Side-chain changes in an antibody against an IclR-ED domain protein

The starting design is an antibody Fv that sits across an acidic surface of an IclR-ED domain-containing protein from Gammaproteobacteria. Nothing here is measured in a lab: both structures and outcomes are computer predictions.

Target sequence: MRLSNIEELIEYDGQISVGYMNPVGCVAVANDEHNTLAMLKRRPDESFMDLLKRLDQAIERAVEHEEYIDEINT

Starting design: VH: QITLKESGPTLVKPTQTLTLTCTFSGFDLSTLLVRVSWIRQPPGKALEWLASISRHDSKYYNPSLKSRLTVTKDTSKNQVVLTMTNMDPVDTATYYCARNSISIILYWGQGTLVTVSS VL: DIQMTQSPSSLSTSVGDRVTITCRASQDISNKLAWYQQKPGKAPKLLIYDATKLQSGVASRFSGSGSGTDFTFTISSLQPEDVATYFCQQYDSKPPTFGQGTKLEIK

Here is the predicted structure of the unmutated complex.
């Protein structure tokens, strides 16, 4: 499985971060200088790779459709 | 260095179809965050967004002009093409292409003045 | 369509003065507002995005504030090279729309 959107984001000066955010829990964020593309909360039974796959798909929704998934500030 | 350049006719007669080409350097149209937009500015008036096209060919048009506009891209030539049908003197404007980072316009082309008259 | 009402339409002031330009949106656009500078015969240049964030390479005398419907653009100390038209743009809803511009001149 390729994480093609994550790979391109990083290649073109974007970043992802995955880690613990108190008090929310484990989160995955994708952004560049100008955009926060996605903010995901890791689900209880979700593997690290499945979290990254979900982040990759969330990036696609943001860049193609301006649909920004934010599971952290809801 | 990122550059955009508009090319096409500078004079068009009423009812004719305008075709403008935007040629890019310094980035690839397949770049993830890139959108290309077309914006026009009539002399002395506000800018008006016309259309945008995304990396994966999602296309968005100004609803007031949608029936007259077509945007396409050719990634092998690093070009985006705008077609606007049934031109009228009120469409006289400077036409810009621009590179967006999704919604934010980061870089503008120099613009090309298109005059519509008999 | 969201209308962007900008004021004043023109402004003439002195080098070193503080310049304030306002932009009002016809509905809440959160912070999704950009400010552009357009010098005569040139393409627009992005100065401020997300209402308050300075674009890389832009001089620190430029700033923006506001959220919701009321936005302000400020030049803290006007320089001769700042002669231009300034305009706002919302990108909260499609179609993105622009203010009519403020022409800034030096006395």
């Amino acid at each position: 499985m390729r994480l093609s959107n994550i790979e391109e984001l990083i290649e073109y000066d974007g970043q992802i971060s995955v880690g613990y955010m108190n008090p929310v829990g484990c989160v995955a964020v994708a952004n560049d200088e100008h955009n926060t593309l996605a903010m995901l909360k890791r689900r209880p039974d979700e593997s690290f790779m499945d979290l990254l796959k979900r982040l990759d798909q969330a990036i696609e929704r943001a860049v193609e459709h301006e649909e920004y998934i934010d599971e952290i500030n809801t | 260095q990122i550059t955009l350049k508009e090319s096409g006719p500078t004079l068009v007669k009423p009812t004719q179809t305008l075709t403008l080409t935007c040629t890019f350097s310094g980035f690839d149209l397949s770049t993830l965050l890139v959108r290309v937009s077309w914006i026009r500015q009539p002399p002395g008036k506000a800018l008006e967004w016309l259309a945008s096209i995304s990396r994966h060919d999602s296309k968005y048009y100004n609803p007031s002009l949608k029936s007259r506009l077509t945007v396409t891209k050719d990634t092998s030539k690093n070009q985006v093409v705008l077609t606007m049908t049934n031109m009228d003197p009120v469409d006289t404007a400077t036409y810009y292409c621009a590179r967006n980072s999704i919604s934010i316009i980061l870089y503008w082309g120099q613009g090309t003045l298109v005059t519509v008259s008999s | 369509d969201i209308q962007m009402t900008q004021s004043p339409s023109s402004l003439s002031t002195s080098v070193g003065d503080r310049v304030t330009i306002t932009c009002r949106a016809s509905q809440d656009i959160s912070n999704k507002l950009a400010w552009y500078q357009q010098k005569p015969g040139k393409a627009p240049k992005l100065l401020i995005y997300d209402a308050t964030k300075l674009q890389s390479g832009v001089a620190s005398r430029f700033s923006g504030s506001g959220s919701g419907t009321d936005f302000t653009f400020t030049i803290s100390s006007l320089q001769p090279e700042d002669v231009a038209t300034y305009f706002c743009q919302q990108y909260d809803s499609k179609p993105p729309t622009f203010g009519q511009g403020t022409k800034l001149e030096i006395k």

Numbering runs sequentially along each chain. Heavy-chain CDR-H1 rests against the target's helices, CDR-H2 faces target E8, E60 and E64, and CDR-H3 joins the light chain at the loops carrying target H34 and E66. Each mutant is made from, and compared with, the best design so far, called the parent.

1. Does heavy-chain Y60S with S101H reduce the predicted hold on the target? Yes, sharply. In the parent, heavy-chain Y60 hydrogen-bonds to target H65 and the E64 backbone, and heavy-chain S101 to target N35. Serine may be too short for the first job and histidine too bulky for the second, but the mutant cannot be placed reliably.

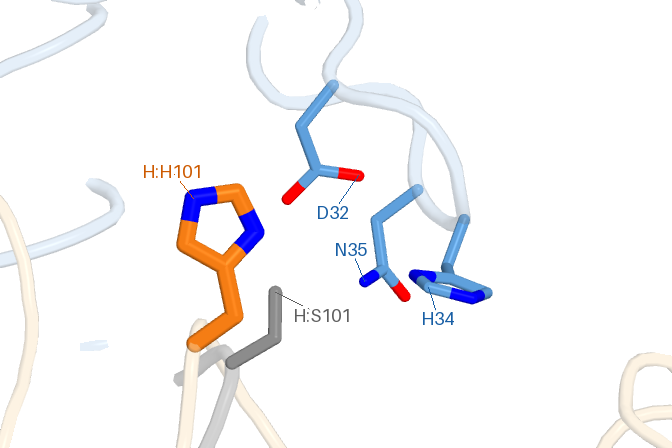
Heavy-chain S101H near target D32, H34 and N35, with the old side chain gray, the new one orange and target residues blue. In every panel, a dashed line is a polar contact in that particular model; only those that persist from model to model count as bonds in the text.

2. Good or bad for predicted binding: heavy-chain R35F with light-chain Y49H? Very bad, with no convincing bound arrangement. Heavy-chain R35 forms a salt bridge with target E66 and hydrogen-bonds to the target backbone at V63 and E64, and phenylalanine's side chain can do neither. Altering the ring against target H34 may also contribute.

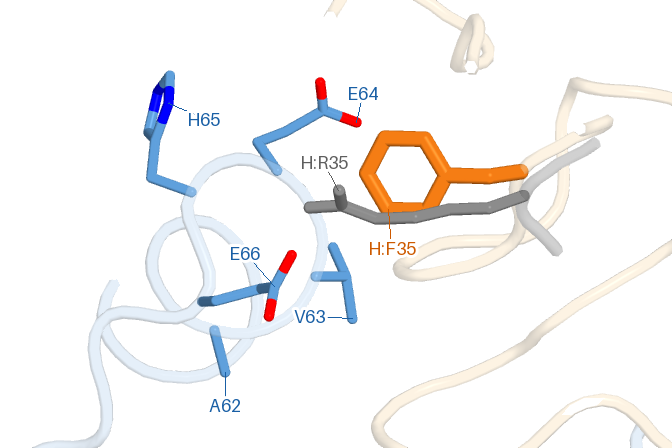
Heavy-chain R35F, laid onto the parent's pose, near target V63, E64 and E66.

3. Should we prioritize heavy-chain S103I with light-chain Y49F and D50N? No, predicted binding falls steeply. Isoleucine lacks the hydroxyl that heavy-chain S103 offers target E66, while both light-chain positions border target H34. The mutant's placement is too uncertain to show which loss matters.

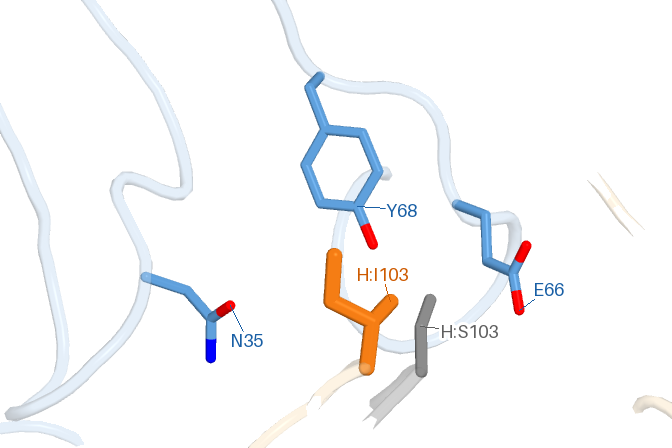
Heavy-chain S103I near target N35, E66 and Y68.

4. Does heavy-chain R35K with light-chain D50I improve modelled binding, or is it a liability? It is a serious liability. Lysine keeps the charge facing target E66 but offers fewer hydrogen bonds, and isoleucine puts a greasy group where aspartate grazes target H34. No trustworthy complex emerges to separate these effects.

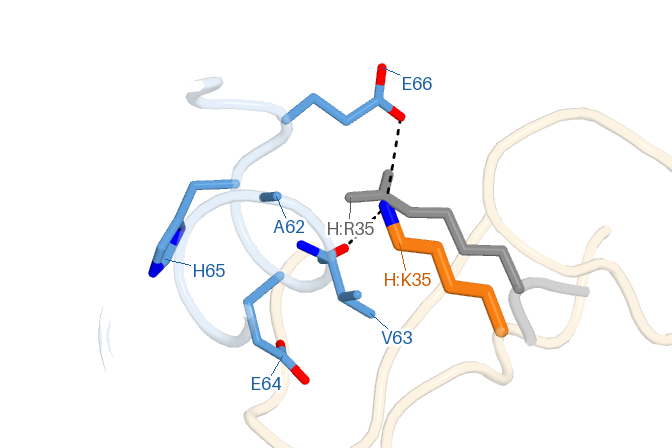
Heavy-chain R35K near target V63, E64 and E66.

5. Is the mutant with heavy-chain S58V and light-chain Q55E predicted to be the better binder? Yes, and it becomes the parent. Valine trades a hydrogen bond to target E64 for packing against E64 and H65, and heavy-chain R55 gains a salt bridge to target E64. The new glutamate keeps the hydrogen bond to target H34, though it sits near the like-charged target E33. The gains apparently outweigh that repulsion.

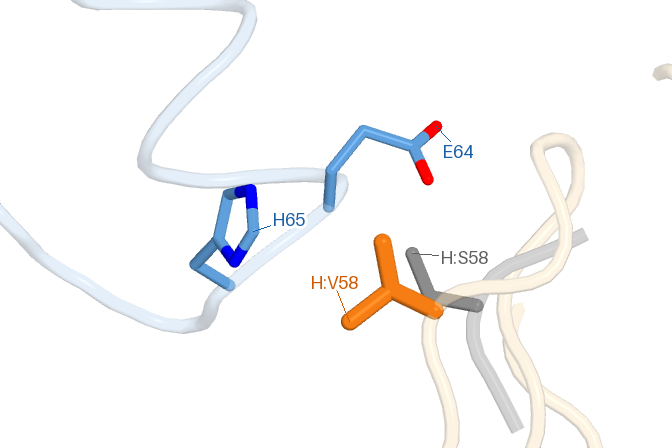
Heavy-chain S58V beside target E64 and H65.

6. If the binder carried heavy-chain L32W and S54Y with light-chain E55S, would predicted binding get stronger? No, it would weaken greatly, leaving no dependable pose. Heavy-chain L32 nestles against target E8, L9 and V63, and heavy-chain S54 hydrogen-bonds to target E64, so large rings may crowd both sites. The light-chain serine may also fall short of target H34.

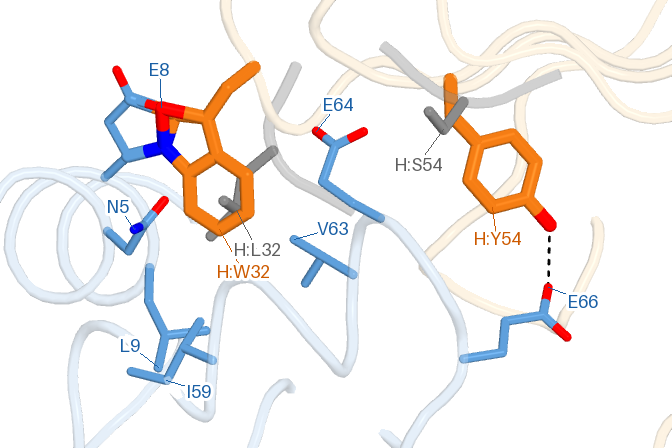
Heavy-chain L32W and S54Y near target E8, L9, V63 and E64.

7. Does heavy-chain R35Y with V58L loosen the modelled hold? Yes, severely. Tyrosine cannot replace arginine's salt bridge to target E66, and leucine may fit less neatly than valine against target E64 and H65. Both explanations are inferred from the parent, since the mutant has no reliable placement.

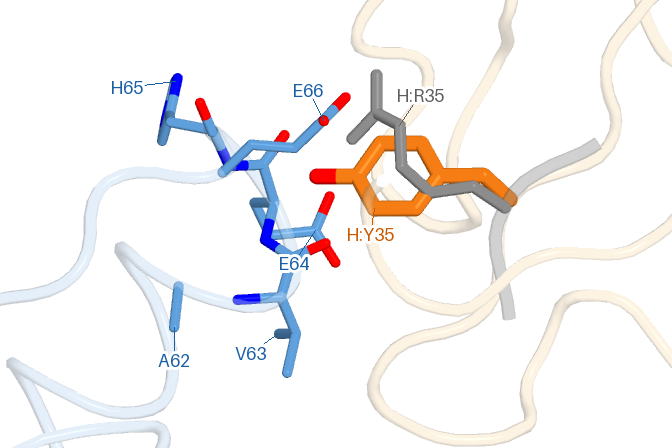
Heavy-chain R35Y, laid onto the parent's pose, near target E64, H65 and E66.

8. Good or bad for computed binding: heavy-chain T31S and R55L with light-chain Y49F? Bad. Leucine gives up arginine's salt bridges to target E8, E60 and E64, a plausible cost on so acidic a surface. Phenylalanine still lies against target H34 but loses the hydrogen bond to the target E33 backbone. A new hydrogen bond from heavy-chain S31 to target E8 does not make up the difference.

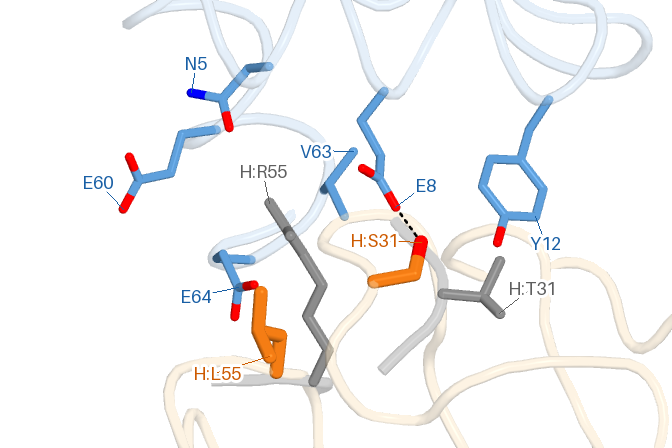
Heavy-chain R55L and T31S near target E8, Y12, E60 and E64.

9. Should we prioritize heavy-chain D28S, L33G and R35K? Yes, predicted binding rises, and all three carry forward. Lysine keeps the salt bridge to target E66 and the bond to the target E64 backbone. Glycine gives up leucine's packing against target D32 and L37, and heavy-chain position 28 makes no lasting contact either way. The contacts do not clearly explain the gain, though shedding a negative charge may help. Lysine's acceptance here casts suspicion on light-chain D50I in mutant 4.

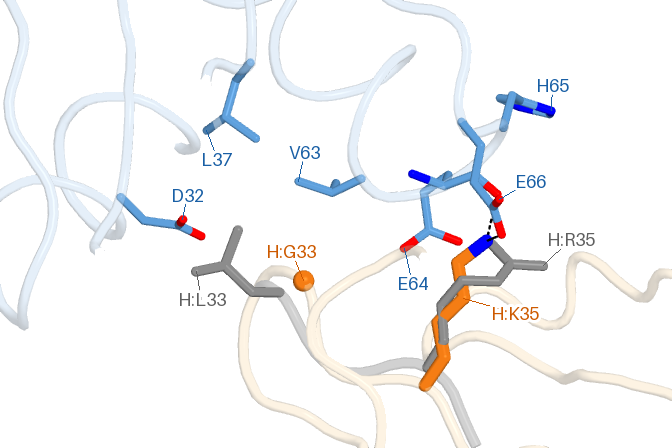
Heavy-chain R35K and L33G near target D32, L37, E64 and E66.

10. Does heavy-chain H56R with Y60F improve predicted binding, or is it a liability? It improves it, giving a new parent. Arginine turns histidine's hydrogen bond with target E60 into a salt bridge and lies along target E60 and E64. Phenylalanine rests against target H65 where tyrosine bonded to its backbone. Better charge pairing is a reasonable explanation, but either change could contribute.

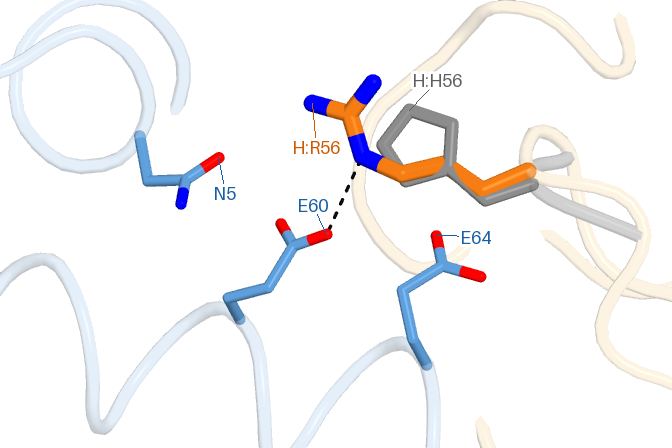
Heavy-chain H56R near target N5, E60 and E64.

11. Is the mutant with heavy-chain G33P and R56K plus light-chain Y49K predicted to bind better? No, far worse, and its position on the target is unresolved. Proline may strain CDR-H1, the heavy-chain lysine may pair less well with target E60, and the light-chain lysine removes the ring against target H34.

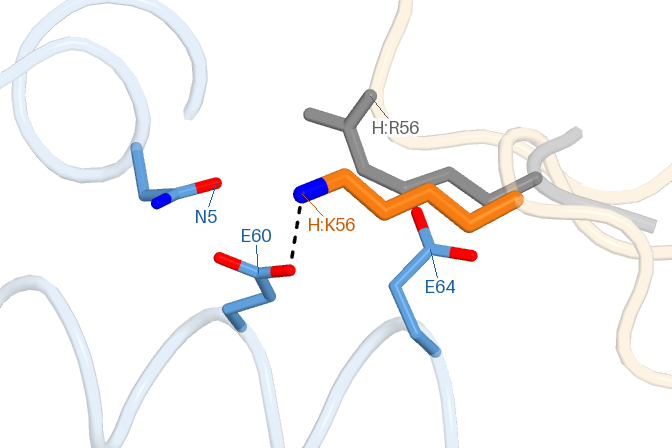
Heavy-chain R56K near target N5, E60 and E64.

12. If the binder carried heavy-chain S103D and light-chain S56D, would modelled binding strengthen? No, it would weaken markedly. Both serines only skim the target, whereas heavy-chain D103 sits close to target E66 and light-chain D56 close to target E33. Repulsion between like charges probably outweighs the new hydrogen bond from heavy-chain D103 to target Y68.

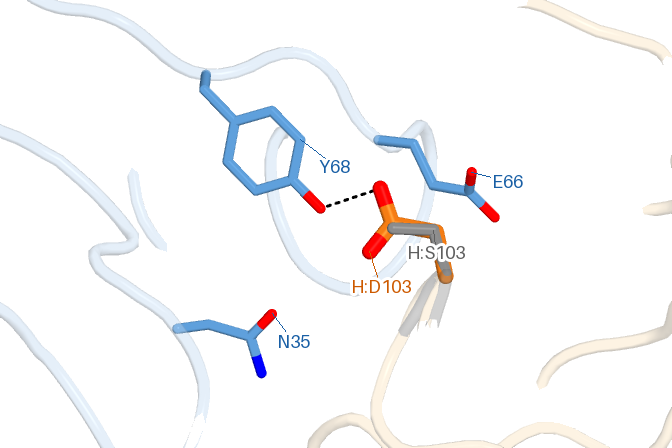
Heavy-chain S103D near target N35, E66 and Y68.

13. Does heavy-chain S30Y with G33Y reduce the expected hold? Yes, by a lot. Heavy-chain Y30, like the serine, only brushes target E8. Heavy-chain Y33 reaches well beyond glycine to target L9, Y12, D32, L37 and V63, while heavy-chain L32 loses its packing against target I59. The added contacts do not explain the drop, though the ring may disturb its neighbours.

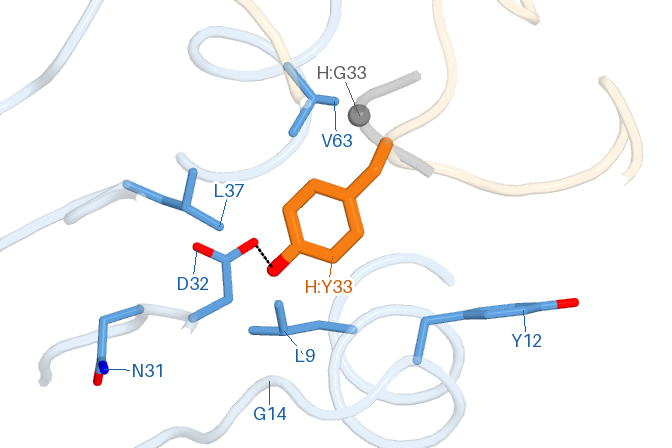
Heavy-chain G33Y among target L9, Y12, D32, L37 and V63.

14. Good or bad for predicted binding: heavy-chain S101G and I102M with light-chain Y49Q? Very bad, with no credible complex. Glycine removes the hydroxyl that bonds to target N35, flexible methionine replaces a branched side chain fitted against target N35, V63 and E66, and glutamine takes away the ring beside target H34. Any of these could matter.

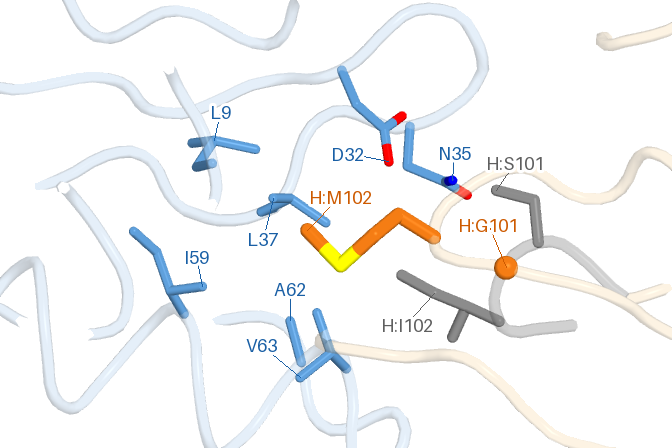
Heavy-chain I102M and S101G, laid onto the parent's pose, near target N35, L37 and V63.

15. Should we prioritize heavy-chain S103G with light-chain D50K? No, computed binding falls a long way. Both positions make only glancing contact before and after, but heavy-chain S101 and I102 lose their hydrogen bond and packing with target N35. The damage may be indirect, with glycine loosening CDR-H3 or lysine intruding beside it.

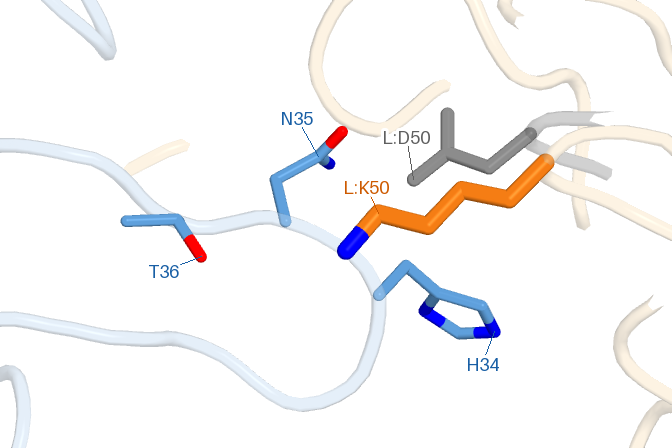
Light-chain D50K near target H34, N35 and T36.

16. Does heavy-chain R55K with I104Y improve expected binding, or is it a liability? It is a major liability. Lysine keeps the salt bridge to target E8 but not to E64, suggesting that arginine's broader tip spans these acids better. Tyrosine meets target H34 as isoleucine does, but light-chain Y49 loses its bond to the target E33 backbone.

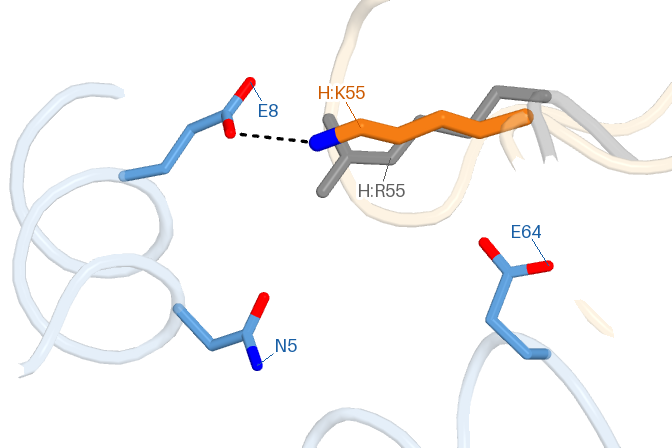
Heavy-chain R55K near target N5, E8 and E64.

17. Is the mutant with heavy-chain R56A, V58I and I102P predicted to be the better binder? No, much worse. Alanine forfeits the salt bridge to target E60, and proline meets target V63 and Y68 while losing N35 and E66. Isoleucine keeps valine's contacts with target E64 and H65, making it the least obvious suspect.

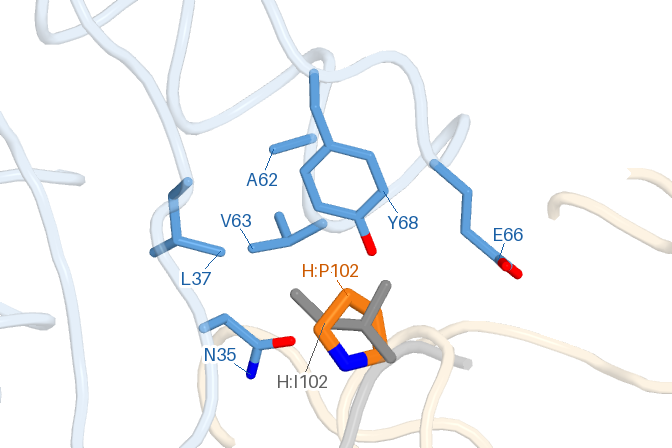
Heavy-chain I102P near target N35, V63, E66 and Y68.

The best design overall is mutant 10, which has a confidently modelled interface and is predicted to bind far better than the start. It carries heavy-chain D28S, L33G, R35K, H56R, S58V and Y60F, plus light-chain Q55E.

Final design: VH: QITLKESGPTLVKPTQTLTLTCTFSGFSLSTLGVKVSWIRQPPGKALEWLASISRRDVKFYNPSLKSRLTVTKDTSKNQVVLTMTNMDPVDTATYYCARNSISIILYWGQGTLVTVSS VL: DIQMTQSPSSLSTSVGDRVTITCRASQDISNKLAWYQQKPGKAPKLLIYDATKLESGVASRFSGSGSGTDFTFTISSLQPEDVATYFCQQYDSKPPTFGQGTKLEIK

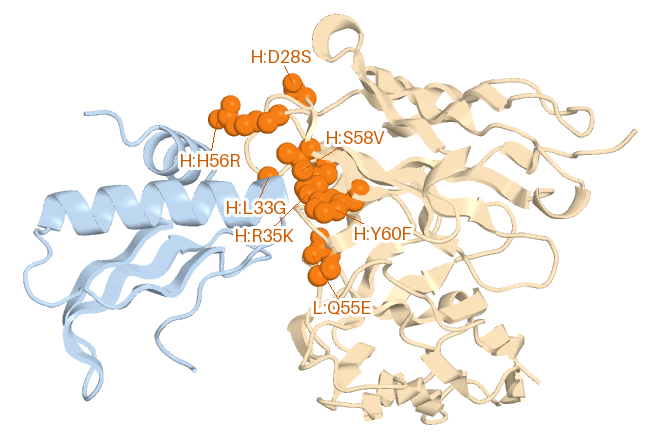
The whole final complex, with the target pale blue, the binder pale orange and side chains that differ from the start as orange spheres.

Every mutant combines changes, so preferences at single positions are inferences. The predictions favor positive charge placed directly against the target's glutamates: lysine or arginine at heavy-chain 35, together with light-chain K94, for target E66, and arginines at heavy-chain 55 and 56 for target E8, E60 and E64.

Around those charges, they favor well-fitted hydrophobic side chains: heavy-chain L32 against target L9, I59 and V63, heavy-chain V58 and F60 against target H65, and heavy-chain I102 against target N35 and V63. Small hydroxyl-bearing residues, heavy-chain S54 and S101, bond to target E64 and N35 respectively. Heavy-chain I104 and L106 and light-chain Y49 and E55 surround target H34.

The predictions disfavor uncharged residues at heavy-chain 35 or 55, tyrosine or proline in place of heavy-chain G33, aspartates added together at heavy-chain 103 and light-chain 56, and changes that loosen CDR-H3's contact with target N35.